Reshaping an antibody against a bacterial BrnT toxin

The starting design is an antibody Fv that sits on a bacterial BrnT family toxin mainly through its heavy chain. CDR-H2 lies across a largely hydrophobic patch of strands, CDR-H3 follows a loop rich in charged residues, and the light chain meets one end of that loop.

Target sequence: MQIDGFDWDAGNLEKCSSHGVSLVEIESLFTRPHRITPDMKHSGDEERFLAIGHTDAGRPLFLVFTTRLNAGRLLVRPISARYMHVKEFRRYEW

Starting design: VH: QVQLVQSGAEVKKPGASVKVSCKASGYTLLLYVIHWVRQAPGQGLEWMGYILPVFGIVKYNEKFKGKATMTSDTSASTAYMELSSLRSDDTAVYYCARREKNKKSGLGYWGQGTTVTVSS VL: DIVMTQSPSTLSASVGDRVTITCKASQSIDDYLAWYQQKPGKAPKLLISDKNKLQSGVPSRFSGSGSGTEFTLTISSLQPDDFATYFCQQNEGYIFTFGQGTKLEIK

The predicted pose of the binder on its target:
Amino acid sequence: MQIDGFDWDAGNLEKCSSHGVSLVEIESLFTRPHRITPDMKHSGDEERFLAIGHTDAGRPLFLVFTTRLNAGRLLVRPISARYMHVKEFRRYEW
Amino acid sequence: QVQLVQSGAEVKKPGASVKVSCKASGYTLLLYVIHWVRQAPGQGLEWMGYILPVFGIVKYNEKFKGKATMTSDTSASTAYMELSSLRSDDTAVYYCARREKNKKSGLGYWGQGTTVTVSS
Amino acid sequence: DIVMTQSPSTLSASVGDRVTITCKASQSIDDYLAWYQQKPGKAPKLLISDKNKLQSGVPSRFSGSGSGTEFTLTISSLQPDDFATYFCQQNEGYIFTFGQGTKLEIK
Repeated sequence: MQIDGFDWDAGNLEKCSSHGVSLVEIESLFTRPHRITPDMKHSGDEERFLAIGHTDAGRPLFLVFTTRLNAGRLLVRPISARYMHVKEFRRYEW
Repeated sequence: QVQLVQSGAEVKKPGASVKVSCKASGYTLLLYVIHWVRQAPGQGLEWMGYILPVFGIVKYNEKFKGKATMTSDTSASTAYMELSSLRSDDTAVYYCARREKNKKSGLGYWGQGTTVTVSS
Repeated sequence: DIVMTQSPSTLSASVGDRVTITCKASQSIDDYLAWYQQKPGKAPKLLISDKNKLQSGVPSRFSGSGSGTEFTLTISSLQPDDFATYFCQQNEGYIFTFGQGTKLEIK
């Protein structure tokens, strides 16, 4: 998987920071070991996905995101982010 | 206008392989999961797995690991499923399908099906 | 794996009848439940998603209900076009399982 960047605007910046997760932590998820699964629960007009992994500090992180194509560039658009308890995180480690 | 159009019927001998195609139109194949479902003659529906082209992720039903290989060619807007080492009990109709938007369950868009017949 | 068990396997009914098809999950699946209609030689058609949300263009005589592990599809007044095979399907955890099907035949 190769992503070309992130699609941020005022709307998703506010939403993603509401649980205390920083922009840097969200973006680092895609450069560290992670798992991605489709997310029908949160999907709307666009397909949404779950990404799970750890921050640089080792905290489990849960991200809901979608993708955009902009002039052939694949962008990740974060939608919401939160930390997880290790017990919840272990349910996604398969 | 989402449409999934599958390749035509195939008749194969045991031990051969077959590659079924599913051409998508009316949306961007890269960004959506494609599911594969089979139906043996007179039988129910069986989920085989999915491919998520954008991340190169494939999830197989354990029953079909080693039998099925799912791939995609996003430049051709086409998903593929290859069946190897065919046996007579691989005779079935094979469908590709995609989720309905704004729903938590269900596959709203289906290909017309590809009949694969394996006979000696 | 979550097993989906449909009952009955075959149902004979007349035009105008009310019929109910039951689908039981081996564990709770929340509202990740869909119903399909399939006619011979055709792909399945999604009727109901999210246990009780009718798809666009599906007649209002179709309805879904249930919770947890037990779900029903009801057709309030059978029409000739309704004689088909019906499948339930769950997708909890994004792993899909179909029930074995219920064939609805004309009496």

Antibody residues carry H: or L: for the heavy or light chain, numbered sequentially along each, while target residues have no prefix. The structures are computed rather than measured, and each effect on binding is a judgment drawn from how a structure prediction model rates the interface.

What does L:Y32W + L:Y94D do? L:Y32 rests against K41, and L:Y94 against P38 and M40. Predicted affinity falls below that of the start. The tryptophan still meets K41, but the aspartate only grazes T37 and M40. A short, charged side chain is probably poor cover for proline and methionine.

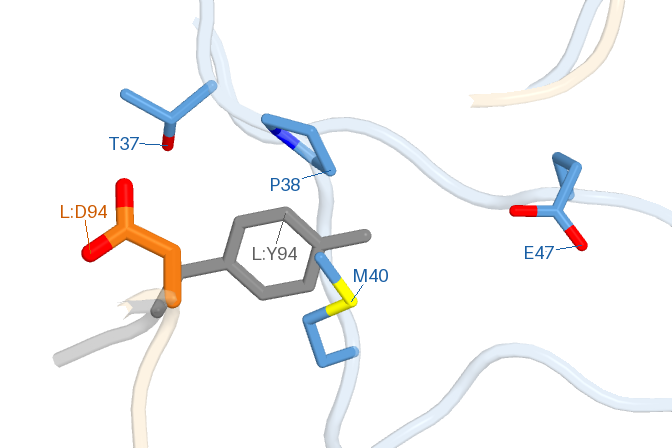
L:Y94D near T37, P38 and M40, with the old side chain gray, the new one orange and target residues blue. These views use one predicted model apiece and draw its polar contacts as dashes; some don't hold up in repeat predictions, and the text doesn't count them.

How does H:R99G + L:Y94G fare? H:R99 lies against M40, forms a salt bridge with E47 and hydrogen-bonds to the backbone of G44 and E46, while L:Y94 covers P38 and M40. The variant scores far below the start. The model cannot place it reliably, plausibly because glycines supply none of those side-chain interactions.

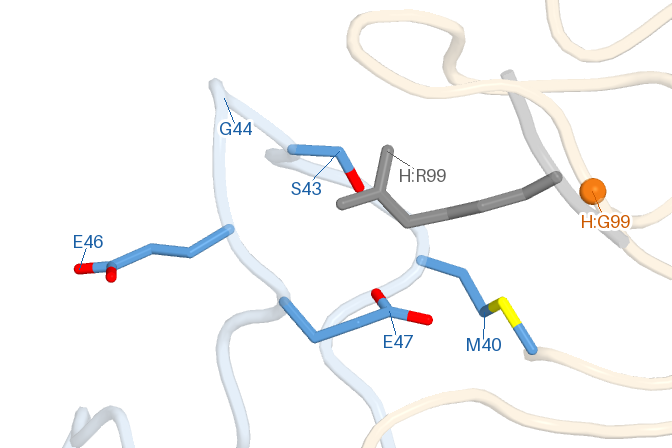
H:R99G beside M40, G44, E46 and E47.

What about H:K103L + L:F96W? Both original residues only brush M40. This design is predicted to bind more tightly and becomes the running best, carrying both swaps forward. The leucine remains peripheral, but the tryptophan presses against M40, as H:V33, H:H35 and H:Y50 now do. Enclosing the methionine likely outweighs the contacts lost at H:R99 and H:K104, though neither swap is tested alone.

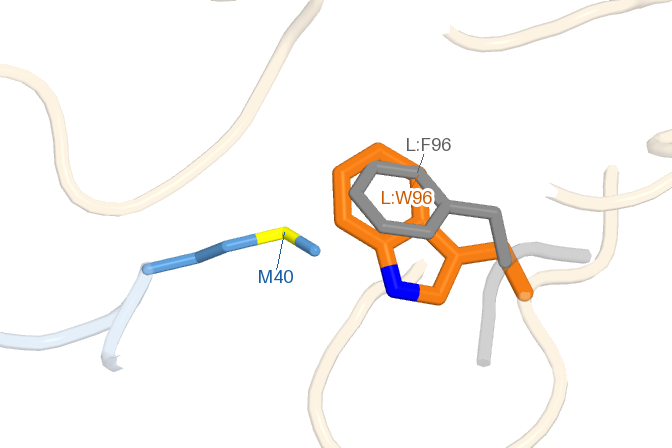
L:F96W next to M40.

Where does H:N102A + L:Y32W lead? H:N102 touches G44 and hydrogen-bonds to D45, and L:Y32 leans on K41. Predicted affinity falls sharply from the running best. No dependable arrangement emerges, so the missing polar group and the bulkier ring are both suspects.

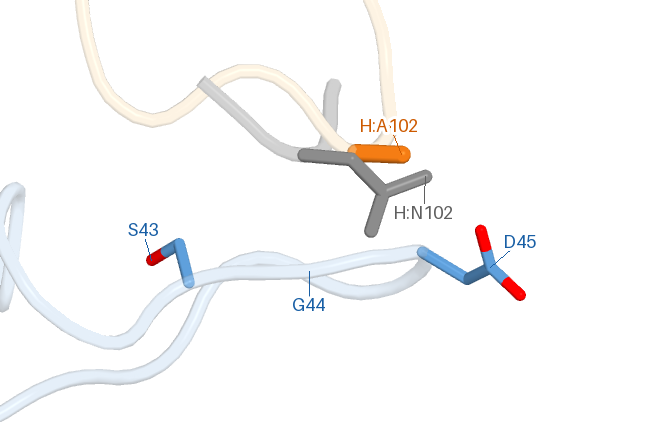
H:N102A alongside S43, G44 and D45.

What happens with H:R99G + H:K101R? In the running best, H:R99 bonds to the S43 backbone and pairs with E47, while H:K101 lies against D45. By the model, this variant is much less likely to bind, and its position is uncertain. An arginine farther along the loop apparently cannot stand in for the one facing E47.

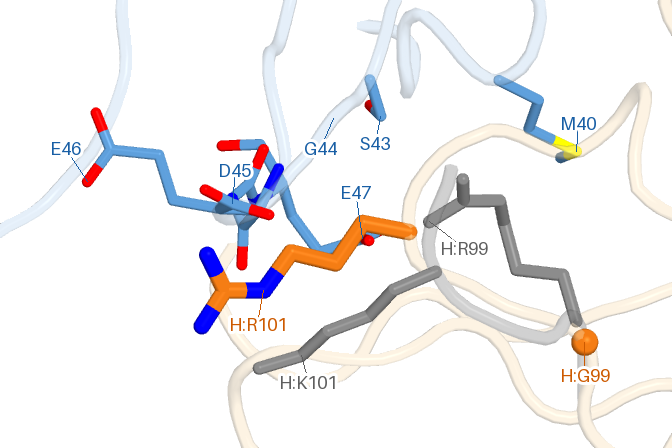
H:R99G + H:K101R laid onto the earlier design's pose, near S43, D45 and E47.

How about H:Y32R + H:V54I + H:F55W + L:Y94P? H:Y32 touches E47, H:V54 touches L74, H:F55 nestles among I36, F49, F65 and T67, and L:Y94 now meets the target's E93 and W94. Predicted affinity is about unchanged, so the running best stays. The arginine pairs with E47 and bonds to the D45 backbone, the isoleucine keeps L74, and the tryptophan extends to M1, Q2 and L74. The proline loses touch with the target, and gains and losses may simply cancel.

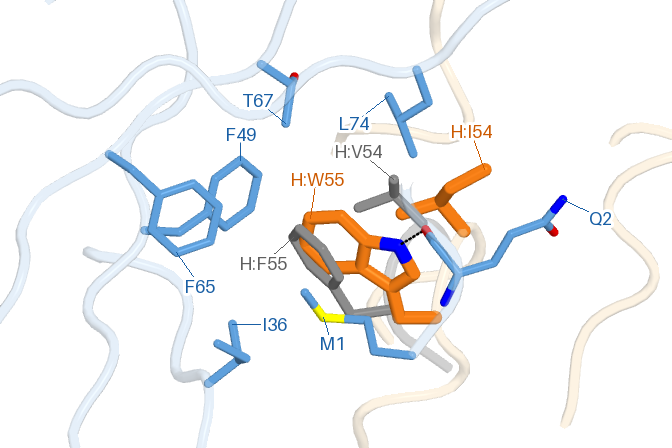
H:V54I + H:F55W among M1, Q2, I36, F49, F65, T67 and L74.

What comes of H:L30R + H:R99G + L:N91S + L:Y94D? H:L30 contacts L69, H:R99 holds S43 and E47, L:N91 skims K41, and L:Y94 meets E93 and W94. The design is predicted to bind far more weakly and finds no reliable placement. Losing the salt bridge is a plausible cause, as is putting charges where side chains had packed.

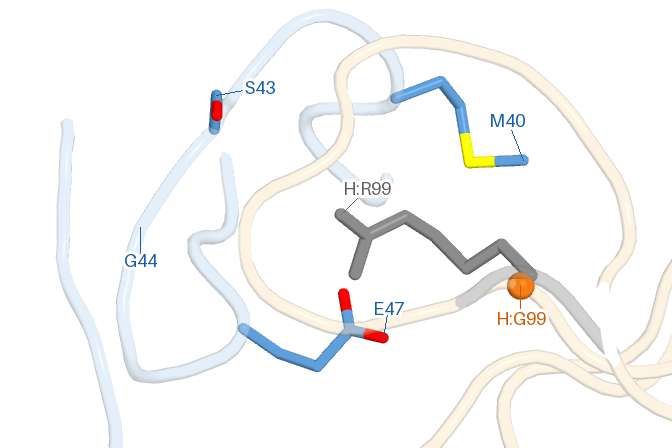
H:R99G with M40, S43, G44 and E47.

How does the complex respond to H:H35G + L:Y94W? The histidine borders M40, and the tyrosine lies against E93 and W94. The pair is predicted to destabilize it greatly, leaving its geometry unclear. Glycine may open a gap beside M40, or tryptophan may crowd the target's tail.

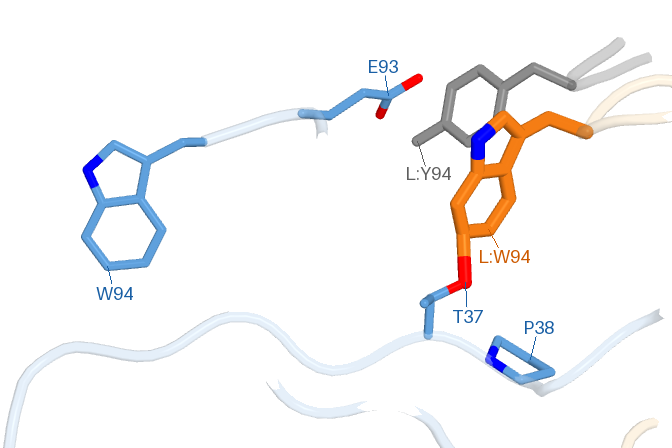
L:Y94W near the target's T37, P38, E93 and W94.

And H:L30H + H:Y32F + H:Y50W + H:F55S? H:L30 meets L69, H:Y32 meets E47, H:Y50 bonds to T37 and covers P38 and M40, and H:F55 occupies the strand patch. This set scores far below the running best, with no trustworthy structure to inspect. Serine would probably leave the hydrophobic patch bare, though the other swaps may contribute.

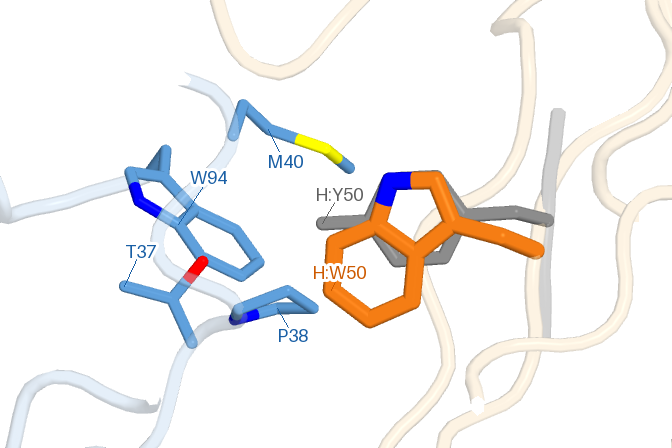
H:Y50W beside the target's T37, P38, M40 and W94.

What is the effect of H:R99G + H:N102A? The arginine engages S43 and E47, the asparagine G44 and D45. Predicted affinity falls. The glycine makes no lasting contact and the alanine only skims S43 and G44, but H:K101 gains a backbone hydrogen bond with G44. That bond may explain why the drop is milder than in the earlier H:R99G trials.

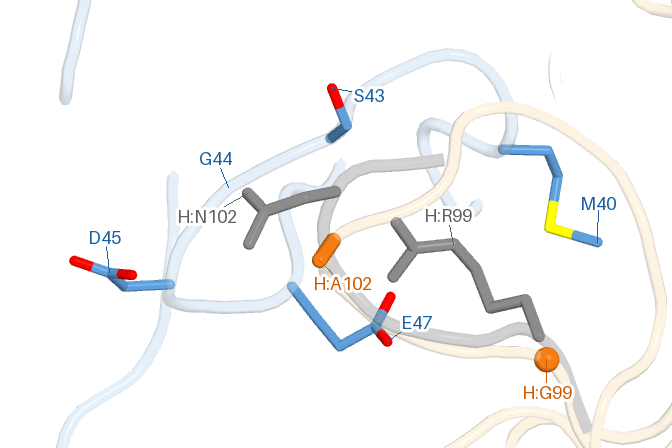
H:R99G + H:N102A along S43, G44, D45 and E47.

How does H:R99G + L:E92G compare? H:R99 forms its salt bridge with E47, and L:E92 holds K41 through a salt bridge and a backbone hydrogen bond. Binding is predicted to be far weaker, and the model settles on no clear arrangement. Removing charge partners on both sides likely leaves the target loop poorly anchored.

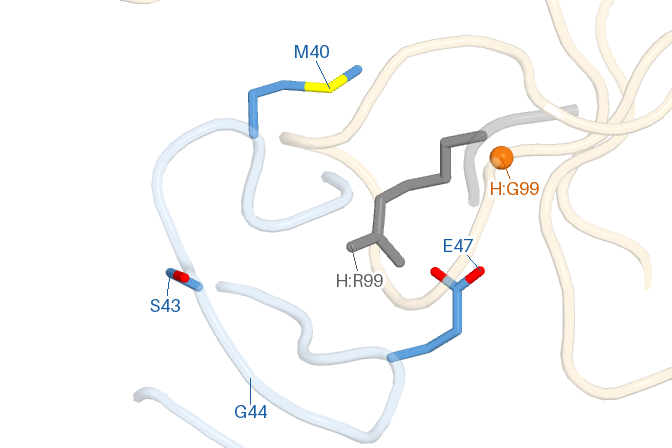
H:R99G amid M40, S43, G44 and E47.

What follows from H:L31F + H:I57Q + H:R99Y + L:Y32F? H:L31 skirts the strand patch, H:I57 contacts I36, H:R99 engages S43 and E47, and L:Y32 contacts K41. The model rates this design much less likely to bind and cannot position it with confidence. Tyrosine offers bulk without arginine's charge, and polar glutamine may suit I36 poorly.

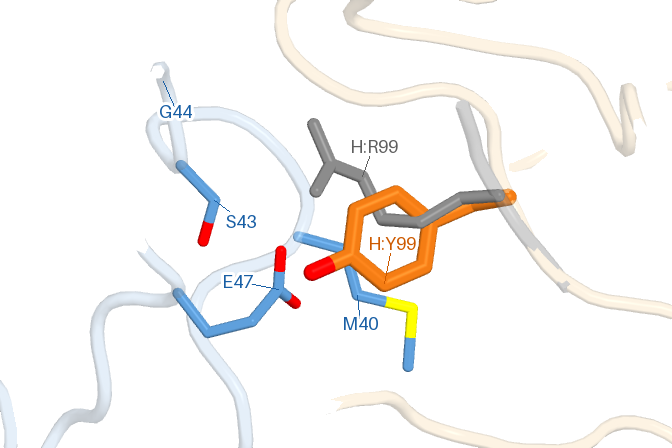
H:R99Y overlaid on the earlier design's pose, with M40, S43, G44 and E47.

What does H:L30P + H:G56D + H:K101R + H:N102A bring? H:L30 touches L69, H:G56 has no regular partner, H:K101 touches D45, and H:N102 engages G44 and D45. Predicted affinity rises, and all four swaps enter the running best. H:R101 hydrogen-bonds to the backbone of G44 and D45, H:A102 only brushes the loop, H:P30 meets M1, and H:D56 stays clear of the target. Elsewhere, H:V54 bonds to the M1 backbone, H:F55 reaches I3, and H:R99 bonds to the backbone of the target's H42, while H:H35 leaves M40. A closer fit to both the loop and the N-terminus probably explains the gain, which cannot be assigned to any one swap.

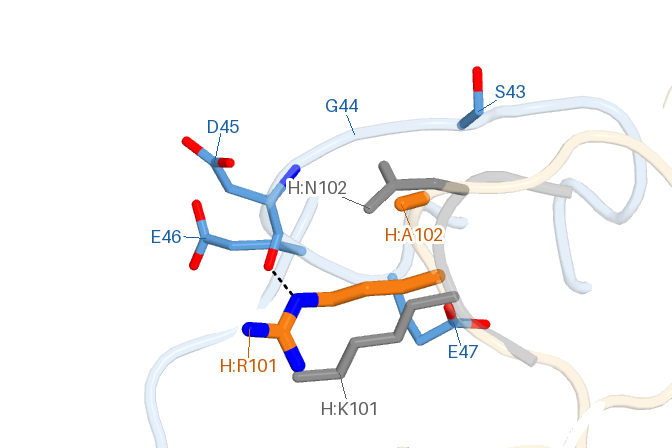
H:K101R + H:N102A beside the target loop from S43 to E47.

Where does H:L31Y + H:V33L + H:L103Q + L:W96Q land? H:L31 now contacts L69, H:V33 covers P38 and M40, H:L103 grazes the target's H42 and S43, and L:W96 presses on M40. It scores far below the running best, and its placement is unresolved. Losing the tryptophan while enlarging the valine may spoil the fit around M40.

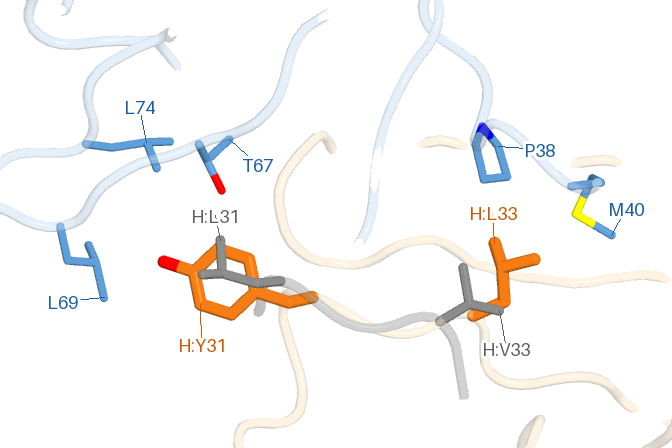
H:L31Y + H:V33L near P38, M40, T67, L69 and L74.

What of H:L31H + H:V54A + H:I57M + L:Y94W? H:L31 meets L69, H:V54 meets M1 and L74, H:I57 meets I36, and L:Y94 touches and hydrogen-bonds to the target's W94. Predicted affinity drops steeply, with no convincing complex. Thinner hydrophobic packing on the strands could be responsible, although L:Y94W also appeared in an earlier large loss.

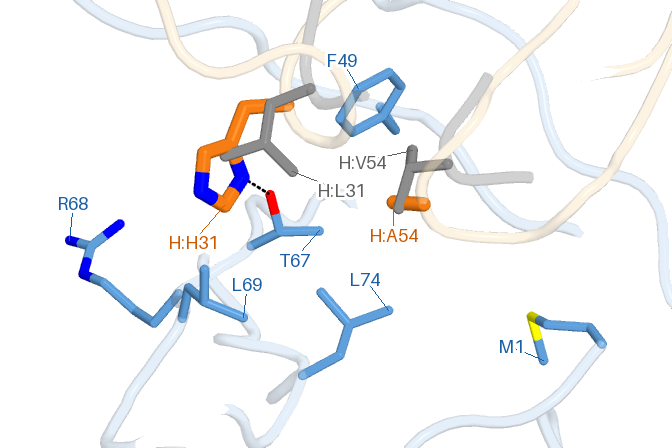
H:L31H + H:V54A among M1, F49, T67, L69 and L74.

How does L:Y32W + L:E92D turn out? Both original residues engage K41, the tyrosine by packing and the glutamate by a salt bridge and a backbone hydrogen bond. The variant is predicted to bind far more weakly. Yet those interactions all survive, and only the packing of L:Y94 against the target's W94 disappears. The contacts do not explain so large a drop.

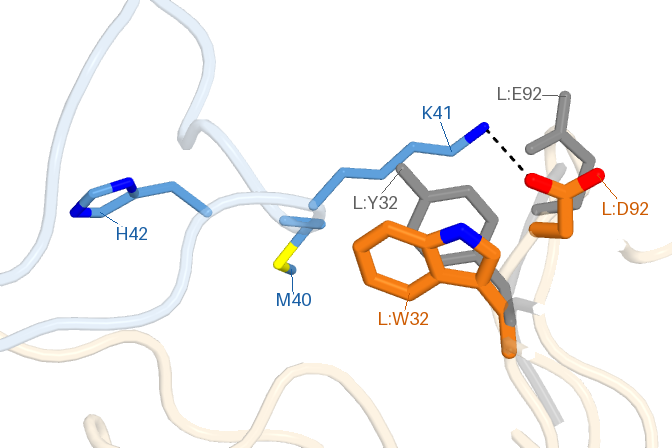
L:Y32W + L:E92D around the target's M40, K41 and H42.

The best design overall carries H:L30P + H:G56D + H:K101R + H:N102A + H:K103L + L:F96W. It scores far above the start, though confidence in its predicted interface is only moderate.

Final design: VH: QVQLVQSGAEVKKPGASVKVSCKASGYTLPLYVIHWVRQAPGQGLEWMGYILPVFDIVKYNEKFKGKATMTSDTSASTAYMELSSLRSDDTAVYYCARRERALKSGLGYWGQGTTVTVSS VL: DIVMTQSPSTLSASVGDRVTITCKASQSIDDYLAWYQQKPGKAPKLLISDKNKLQSGVPSRFSGSGSGTEFTLTISSLQPDDFATYFCQQNEGYIWTFGQGTKLEIK

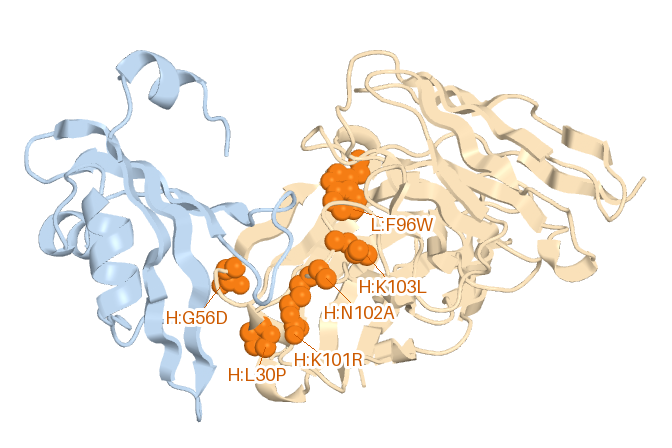
The whole final complex, with the target pale blue, the antibody pale orange and side chains that differ from the start as orange spheres.

The predictions favor hydrophobic cover for the target's strands: an aromatic ring at H:F55, flanked by aliphatic H:L31, H:L52, H:V54 and H:I57. They also favor a snug enclosure for P38 and M40, built from H:V33, H:Y50 and L:W96. Along the charged loop, they prefer H:R99 opposite E47, L:E92 and L:Y32 at K41, and hydrogen bonds to the target backbone like those of H:R101. The asparagine at H:N102 appears dispensable in that setting.

By the model, the main things to avoid are replacing H:R99 and putting small or polar residues in place of the rings at H:F55 and L:W96. Extra bulk is no sure gain either, since every variant with L:Y32W or L:Y94W scores lower. These swaps all come in combinations, so the overall pattern is better supported than the verdict on any single one.